The target is a CHRD domain-containing protein from a Solirubrobacterales bacterium, and the sequence shown may be a single domain of it. The binding site spans strands, neighboring loops and part of a helix, and mixes hydrophobic with polar side chains. The binder is a nanobody, numbered sequentially along its chain rather than by an antibody convention.

Target sequence: MPSRTYSVKMTGKAETPTGAPNGSASAVVTLHGKTDQVCWRFKNLKGVTDPTYAHIHKGASGTSGNIVVALSTGLNFLTKGCVASSSTLIKAIEANPHSYYVNIHSKKYTGGAVRAQL

Starting nanobody: QVQLAESGGGLVQPGGSLRLSCSASGGLFDSYYMGWYRQAPGKQRELVASIITGEYASTNYADSVKGRFTISRDNVEKRVYLEMNNLKPEDTAVYYCNAFRGDRPYWGQGTQVTVSS

The predicted pose of the binder on its target:
Amino acid sequence: MPSRTYSVKMTGKAETPTGAPNGSASAVVTLHGKTDQVCWRFKNLKGVTDPTYAHIHKGASGTSGNIVVALSTGLNFLTKGCVASSSTLIKAIEANPHSYYVNIHSKKYTGGAVRAQL
Amino acid sequence: QVQLAESGGGLVQPGGSLRLSCSASGGLFDSYYMGWYRQAPGKQRELVASIITGEYASTNYADSVKGRFTISRDNVEKRVYLEMNNLKPEDTAVYYCNAFRGDRPYWGQGTQVTVSS
Repeated sequence: MPSRTYSVKMTGKAETPTGAPNGSASAVVTLHGKTDQVCWRFKNLKGVTDPTYAHIHKGASGTSGNIVVALSTGLNFLTKGCVASSSTLIKAIEANPHSYYVNIHSKKYTGGAVRAQL
Repeated sequence: QVQLAESGGGLVQPGGSLRLSCSASGGLFDSYYMGWYRQAPGKQRELVASIITGEYASTNYADSVKGRFTISRDNVEKRVYLEMNNLKPEDTAVYYCNAFRGDRPYWGQGTQVTVSS
């Protein structure tokens, strides 16, 4: 199966509770079903001071959900990378991407600074 | 109340082994993500190993510890472990457990691991 790529624009208003008021970023999330990897790249971070973590969560728009992929971890924020995941999760995201979101946390917005559904 | 507590650190010779334990209270054990981090003097805190539990379980390791360290979760004892084998002087650091309650991250106070002859 070919990989699937989701290009999304993240905002603070998409977070629950609301994140950074002027926060934005672009995210590219690529699911590699053959190798069971999730890869990401963030670009154009604006208004996201001191980013800390980035995750993919399972949750509909307007809700907060559980972490299903840890992208950037710790205080050494990574704007790109790849992590191991499972074929089960990758298939679940491909089947219903709008039930999952990518977000970036920051020191000020610990619950999430910017977010976008996939 | 809402707390992570690390234990199991100590002084060990190169090539030795240690098992770190993280206990979680106040709902933190229900976190889908738990991670072990470390911080050596003068360095930034770095990820060592992480575990995602539930329907889409997975583990990840820093390249520097792959094959030597194992993260695991014990649902009976409600602990997350880091088994460290073939320890090297560069593994010397304070080791921290991390988990989330909702979207809020929590950290323990850390446990010291010192690898020296």

All structures and binding effects described here are inferred by computation, not observed in experiments. Each round edits the current lead, initially the starting nanobody, and is judged against it.

## Round 1

Y33A, in CDR1, is predicted to be severely damaging. The binder's Tyr33 lies against target Ile67, Ala70 and Thr73, and with alanine no reliable binding pose emerges. A methyl group is probably too small to cover this largely hydrophobic patch.

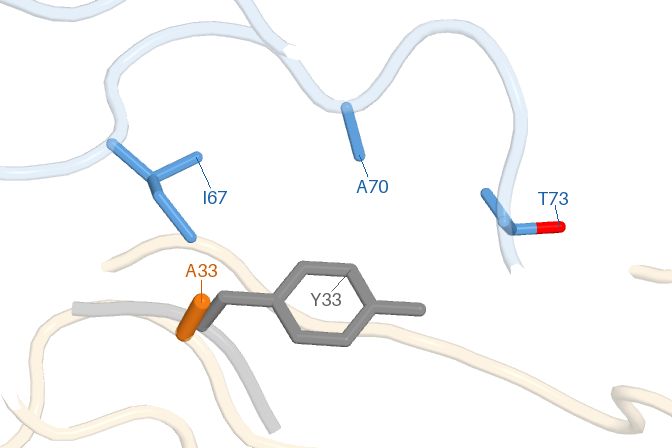
Y33A near target Ile67, Ala70 and Thr73, with the old side chain in gray, the new one in orange and target residues in blue. In every panel, a dashed line is a polar contact in that particular model; only those that persist from model to model count as bonds in the text.

## Round 2

For Y33S, the predicted effect is strongly negative. The complex again cannot be modelled with confidence. Serine offers a hydroxyl but no ring, which suggests that tyrosine's bulk is what matters, and Tyr33 stays in the binder.

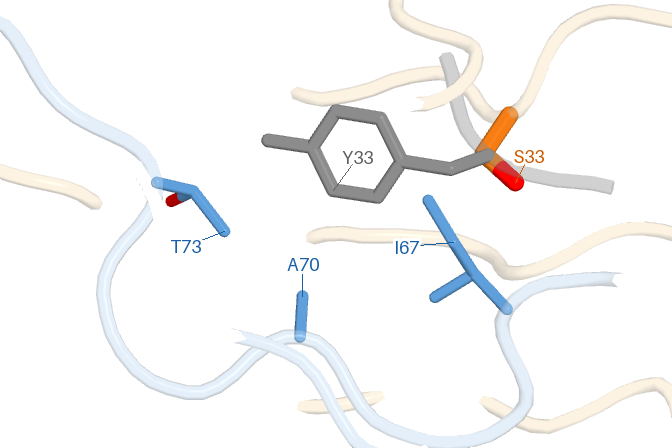
Y33S beside target Ile67, Ala70 and Thr73.

## Round 3

With Y56L, in CDR2, the modelled interaction gets weaker. The binder's Tyr56 rests on Thr88, Leu89 and Ala92 of the target helix, whereas leucine only grazes these and nearby residues. The pose shifts, and binder Leu47, Ile52 and Phe100 each lose some packing. Hydrophobicity alone seems a poor substitute for the ring.

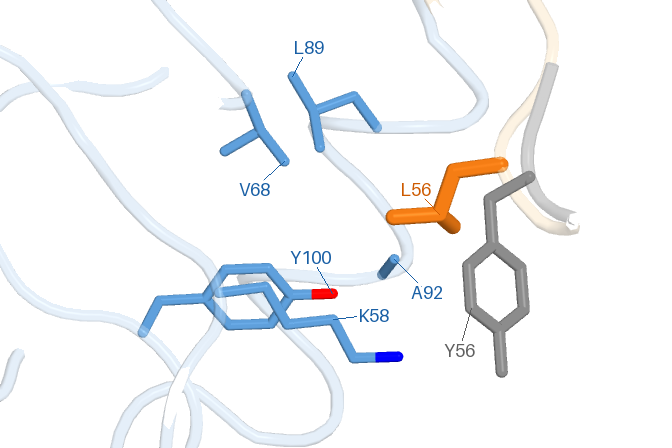
Y56L near target Val68, Leu89 and Ala92, with the old binder superimposed on the new pose.

## Round 4

D103N, in CDR3, is favored by the calculation and enters the current lead. The binder's Asp103 sits close to the like-charged target Glu15. Asparagine removes that charge while keeping the hydrogen bond to target Ser64, so relief of repulsion is the likely benefit. Binder Asn98 also gains a hydrogen bond to target Tyr53.

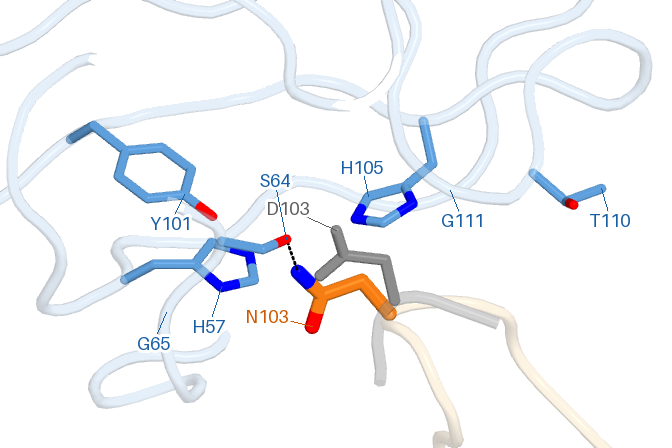
D103N among target Ser64, His105, Thr110 and Gly111.

## Round 5

The CDR3 pair N103S/P105G is strongly disfavored by the calculation. Serine touches target Gly111 but lacks asparagine's hydrogen bond to target Ser64. Glycine hardly reaches target Tyr53, where proline meets both Tyr53 and Thr110. Binder Asn98 also loses its bond to target Tyr53. The two edits cannot be separated here, and neither is kept.

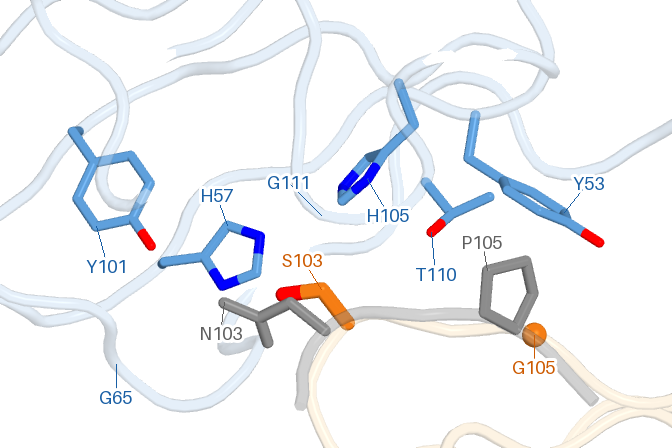
N103S/P105G near target Tyr53, His105, Thr110 and Gly111.

## Round 6

F100R, in CDR3, makes the modelled interaction much weaker. The binder's Phe100 nestles against target Tyr53, His55 and Ile67, and the arginine variant finds no dependable pose. A flexible, charged side chain probably suits this aromatic and aliphatic surface poorly.

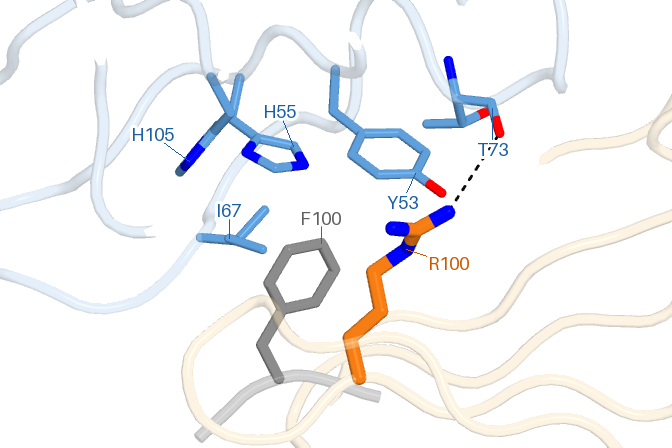
F100R facing target Tyr53, His55 and Ile67.

## Round 7

The predicted effect of R104E, also in CDR3, is positive, and the edit is carried forward. The binder's Arg104 only brushes target Thr110 and Gly111. Glutamate settles against both and hydrogen-bonds to Thr110 and the Gly111 backbone. Its carboxylate plausibly supplies acceptors that arginine cannot offer this loop.

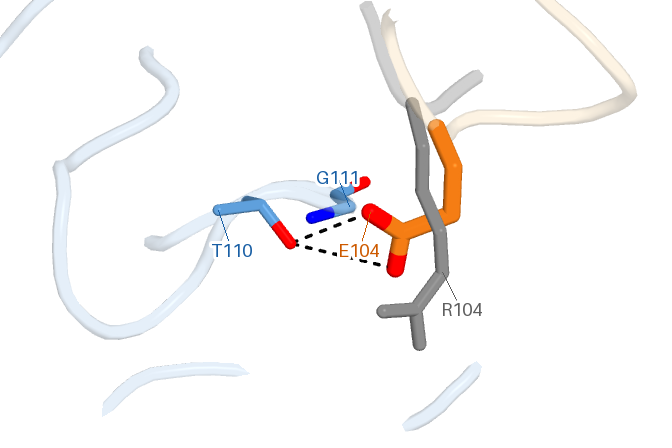
R104E beside target Thr110 and Gly111.

## Round 8

Y56H is disfavored by the calculation. Histidine adds a hydrogen bond to target Thr88 and still touches Leu89, but gives up tyrosine's contact with Ala92. In CDR3, Asn98 loses its bond to target Tyr53, and Asn103 trades a bond to the target backbone at Thr16 for one at Gly111. The polar gain apparently does not make up for a smaller ring.

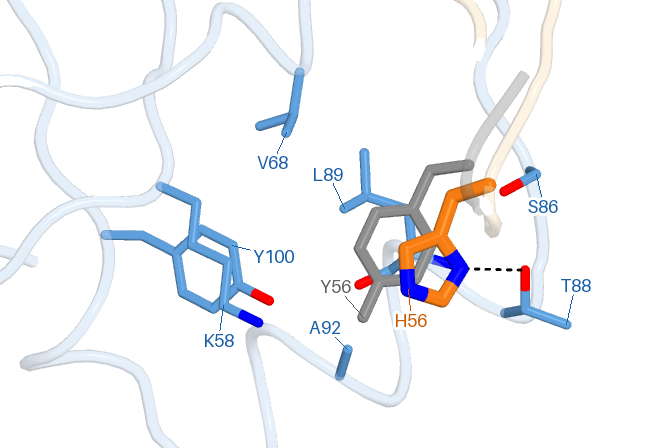
Y56H near target Thr88, Leu89 and Ala92.

## Round 9

Y32F/A57P, spanning CDR1 and CDR2, is predicted to be advantageous, and both edits join the current lead. Phenylalanine leans on target Asn66 as tyrosine does, and binder position 57 has no lasting target contact with either residue. The contacts therefore do not explain the gain. Proline might stiffen CDR2, but neither edit can be credited alone.

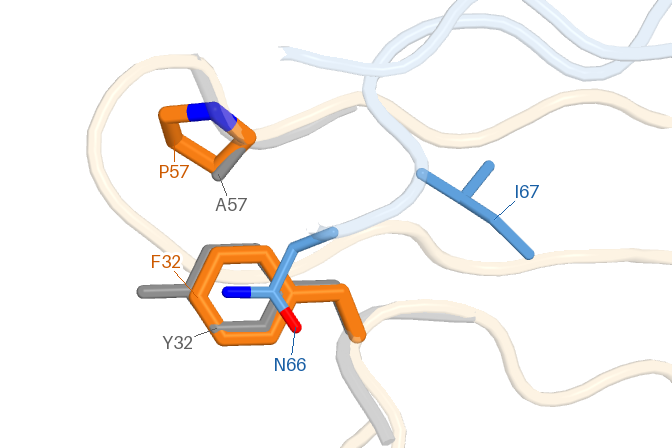
Y32F/A57P, with target Asn66 and Ile67 drawn.

## Round 10

F32L has a strongly negative predicted effect. Leucine keeps the contact with target Asn66, while binder Asn103 loses its hydrogen bond to the target Thr16 backbone. One possibility is that a flat ring fits against the Asn66 amide, or supports the binder's loops, better than a branched chain does.

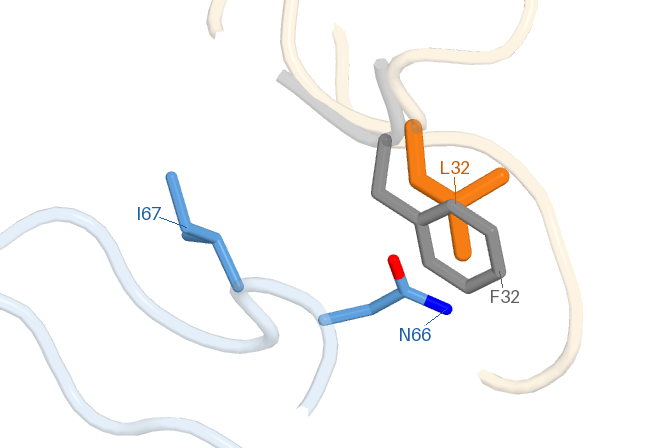
F32L next to target Asn66 and Ile67.

## Round 11

With P105A, the modelled interaction gets far weaker. Alanine retains proline's contact with target Tyr53 but not with Thr110. Binder Asn103 gains contacts with target His105 and Gly111 yet loses its hydrogen bonds to Thr16 and Ser64, and binder Asn98 loses its bond to target Tyr53. Proline probably holds CDR3 in shape, which would also fit round 5.

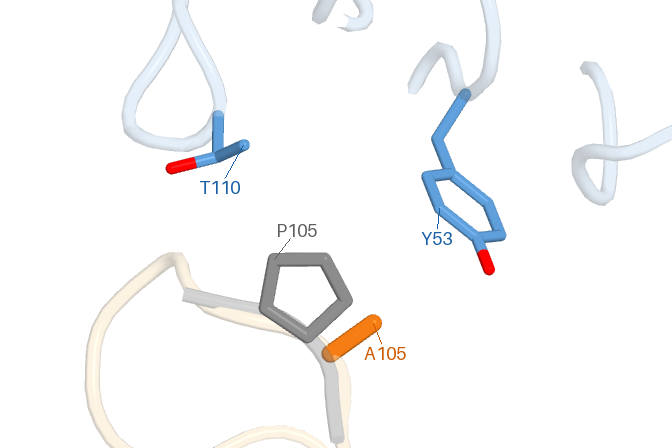
P105A beside target Tyr53 and Thr110.

## Round 12

F32Q is predicted to be highly damaging. Glutamine touches target Asn66 just as phenylalanine does, so the contacts leave the loss unexplained. Together with the leucine result, it suggests a preference for an aromatic ring at binder position 32.

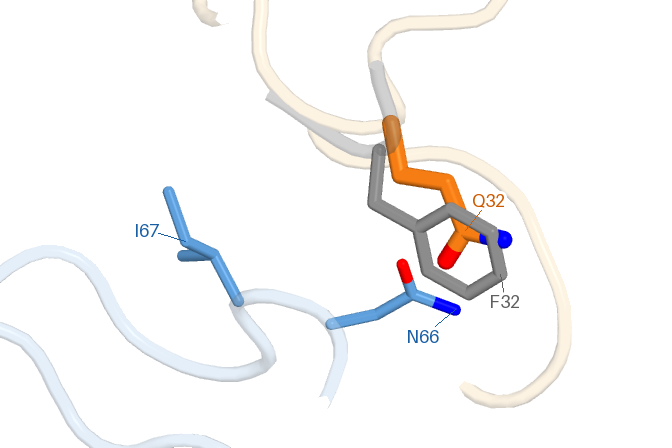
F32Q next to target Asn66 and Ile67.

## Round 13

The calculation strongly disfavors F32I/Y56W. Isoleucine still meets target Asn66, and tryptophan extends tyrosine's helix contacts to target Lys58 and Val68. However, binder Tyr37, Ile52 and Asn98 lose contacts with target Leu75, Val68 and Tyr53, respectively. Removing the ring at binder position 32 could be enough to cause the drop, so tryptophan's own effect is unknown.

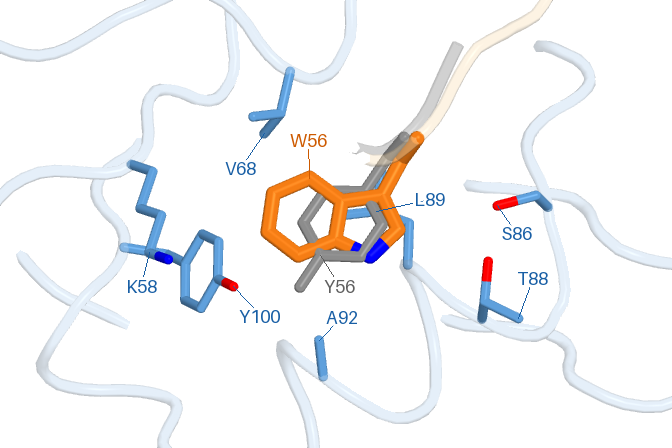
Y56W among target Lys58, Val68, Thr88, Leu89 and Ala92.

## Round 14

For Y33S/F100W, the modelled interaction is much weaker. Tryptophan keeps phenylalanine's partners and adds target His105, but serine scarcely reaches target Ile67, where tyrosine covers Ile67 and Ala70. Binder Tyr37 and Arg45 also lose their hold on target Leu75. Y33S alone is severely damaging in round 2, so this round says little about tryptophan except that it provides no rescue.

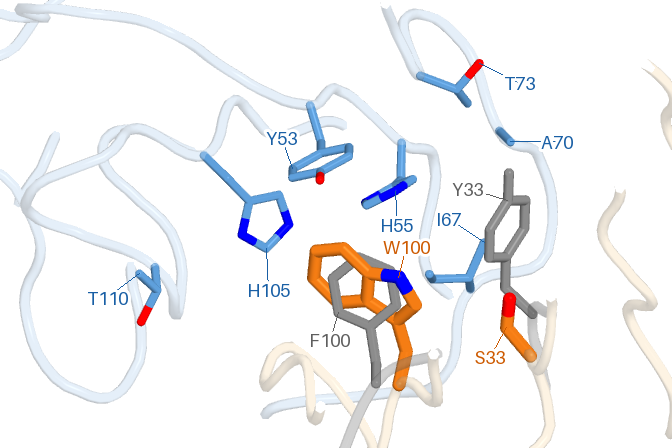
Y33S/F100W near target Tyr53, His55, Ile67, Ala70 and His105.

## Round 15

F32I/Y56S is predicted to be very damaging. Isoleucine again preserves the contact with target Asn66, while serine keeps only Leu89 of tyrosine's helix partners. Binder Asn98 and Asn103 lose their hydrogen bonds to target Tyr53 and Thr16. Each edit removes a ring, and either or both may be responsible.

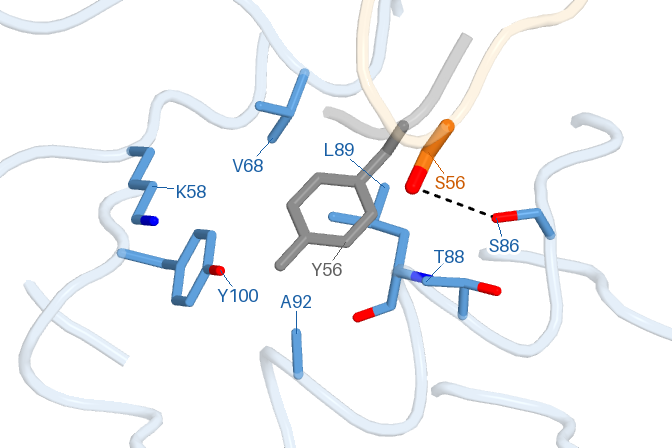
Y56S near target Thr88, Leu89 and Ala92.

## Round 16

The predicted effect of I52V, in CDR2, is large and negative. The binder's Ile52 spans target Val68 and Val69, whereas valine, one carbon smaller, reaches only Val68. This hydrophobic strand surface appears to need the longer side chain.

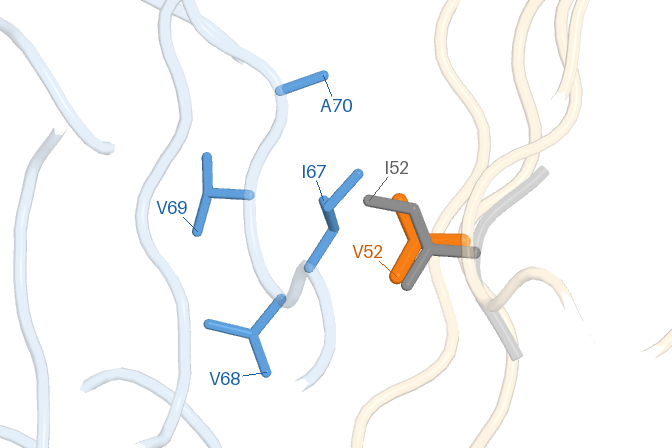
I52V against target Val68 and Val69.

## The resulting design and its interface

The best design is the current lead from round 9. It carries Y32F/A57P/D103N/R104E, has a confidently modelled interface, and is strongly favored over the starting nanobody by the calculation.

Final nanobody: QVQLAESGGGLVQPGGSLRLSCSASGGLFDSFYMGWYRQAPGKQRELVASIITGEYPSTNYADSVKGRFTISRDNVEKRVYLEMNNLKPEDTAVYYCNAFRGNEPYWGQGTQVTVSS

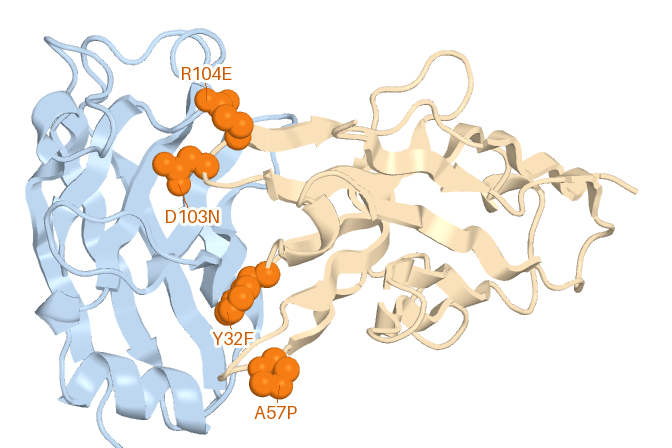
The whole final complex, with the target in pale blue, the binder in pale orange and side chains that differ from the start as orange spheres.

The predictions favor large hydrophobic side chains on the target's strands and helix. Binder Tyr33 covers target Ile67 and Ala70, Phe100 meets Tyr53, His55 and Ile67, Ile52 bridges Val68 and Val69, and Tyr56 lies on Thr88, Leu89 and Ala92. An aromatic ring is also preferred at binder position 32, beside target Asn66.

At the target's loops, the predictions favor well-placed polar groups: neutral Asn103 toward target Ser64 and Thr16, and Glu104 toward target Thr110 and Gly111, with binder Pro105 probably bracing them. The model also shows binder Glu55 in a salt bridge with target Lys58, Asn98 and Trp107 bonded to target Tyr53, and framework Tyr37, Gln44, Arg45 and Leu47 along the target loop from Thr73 to Asn76, although none of these binder positions is edited.

The calculations argue against shrinking the hydrophobic side chains, replacing the ring at binder position 32, removing Pro105, putting arginine at position 100, or placing a negative charge at position 103, close to target Glu15.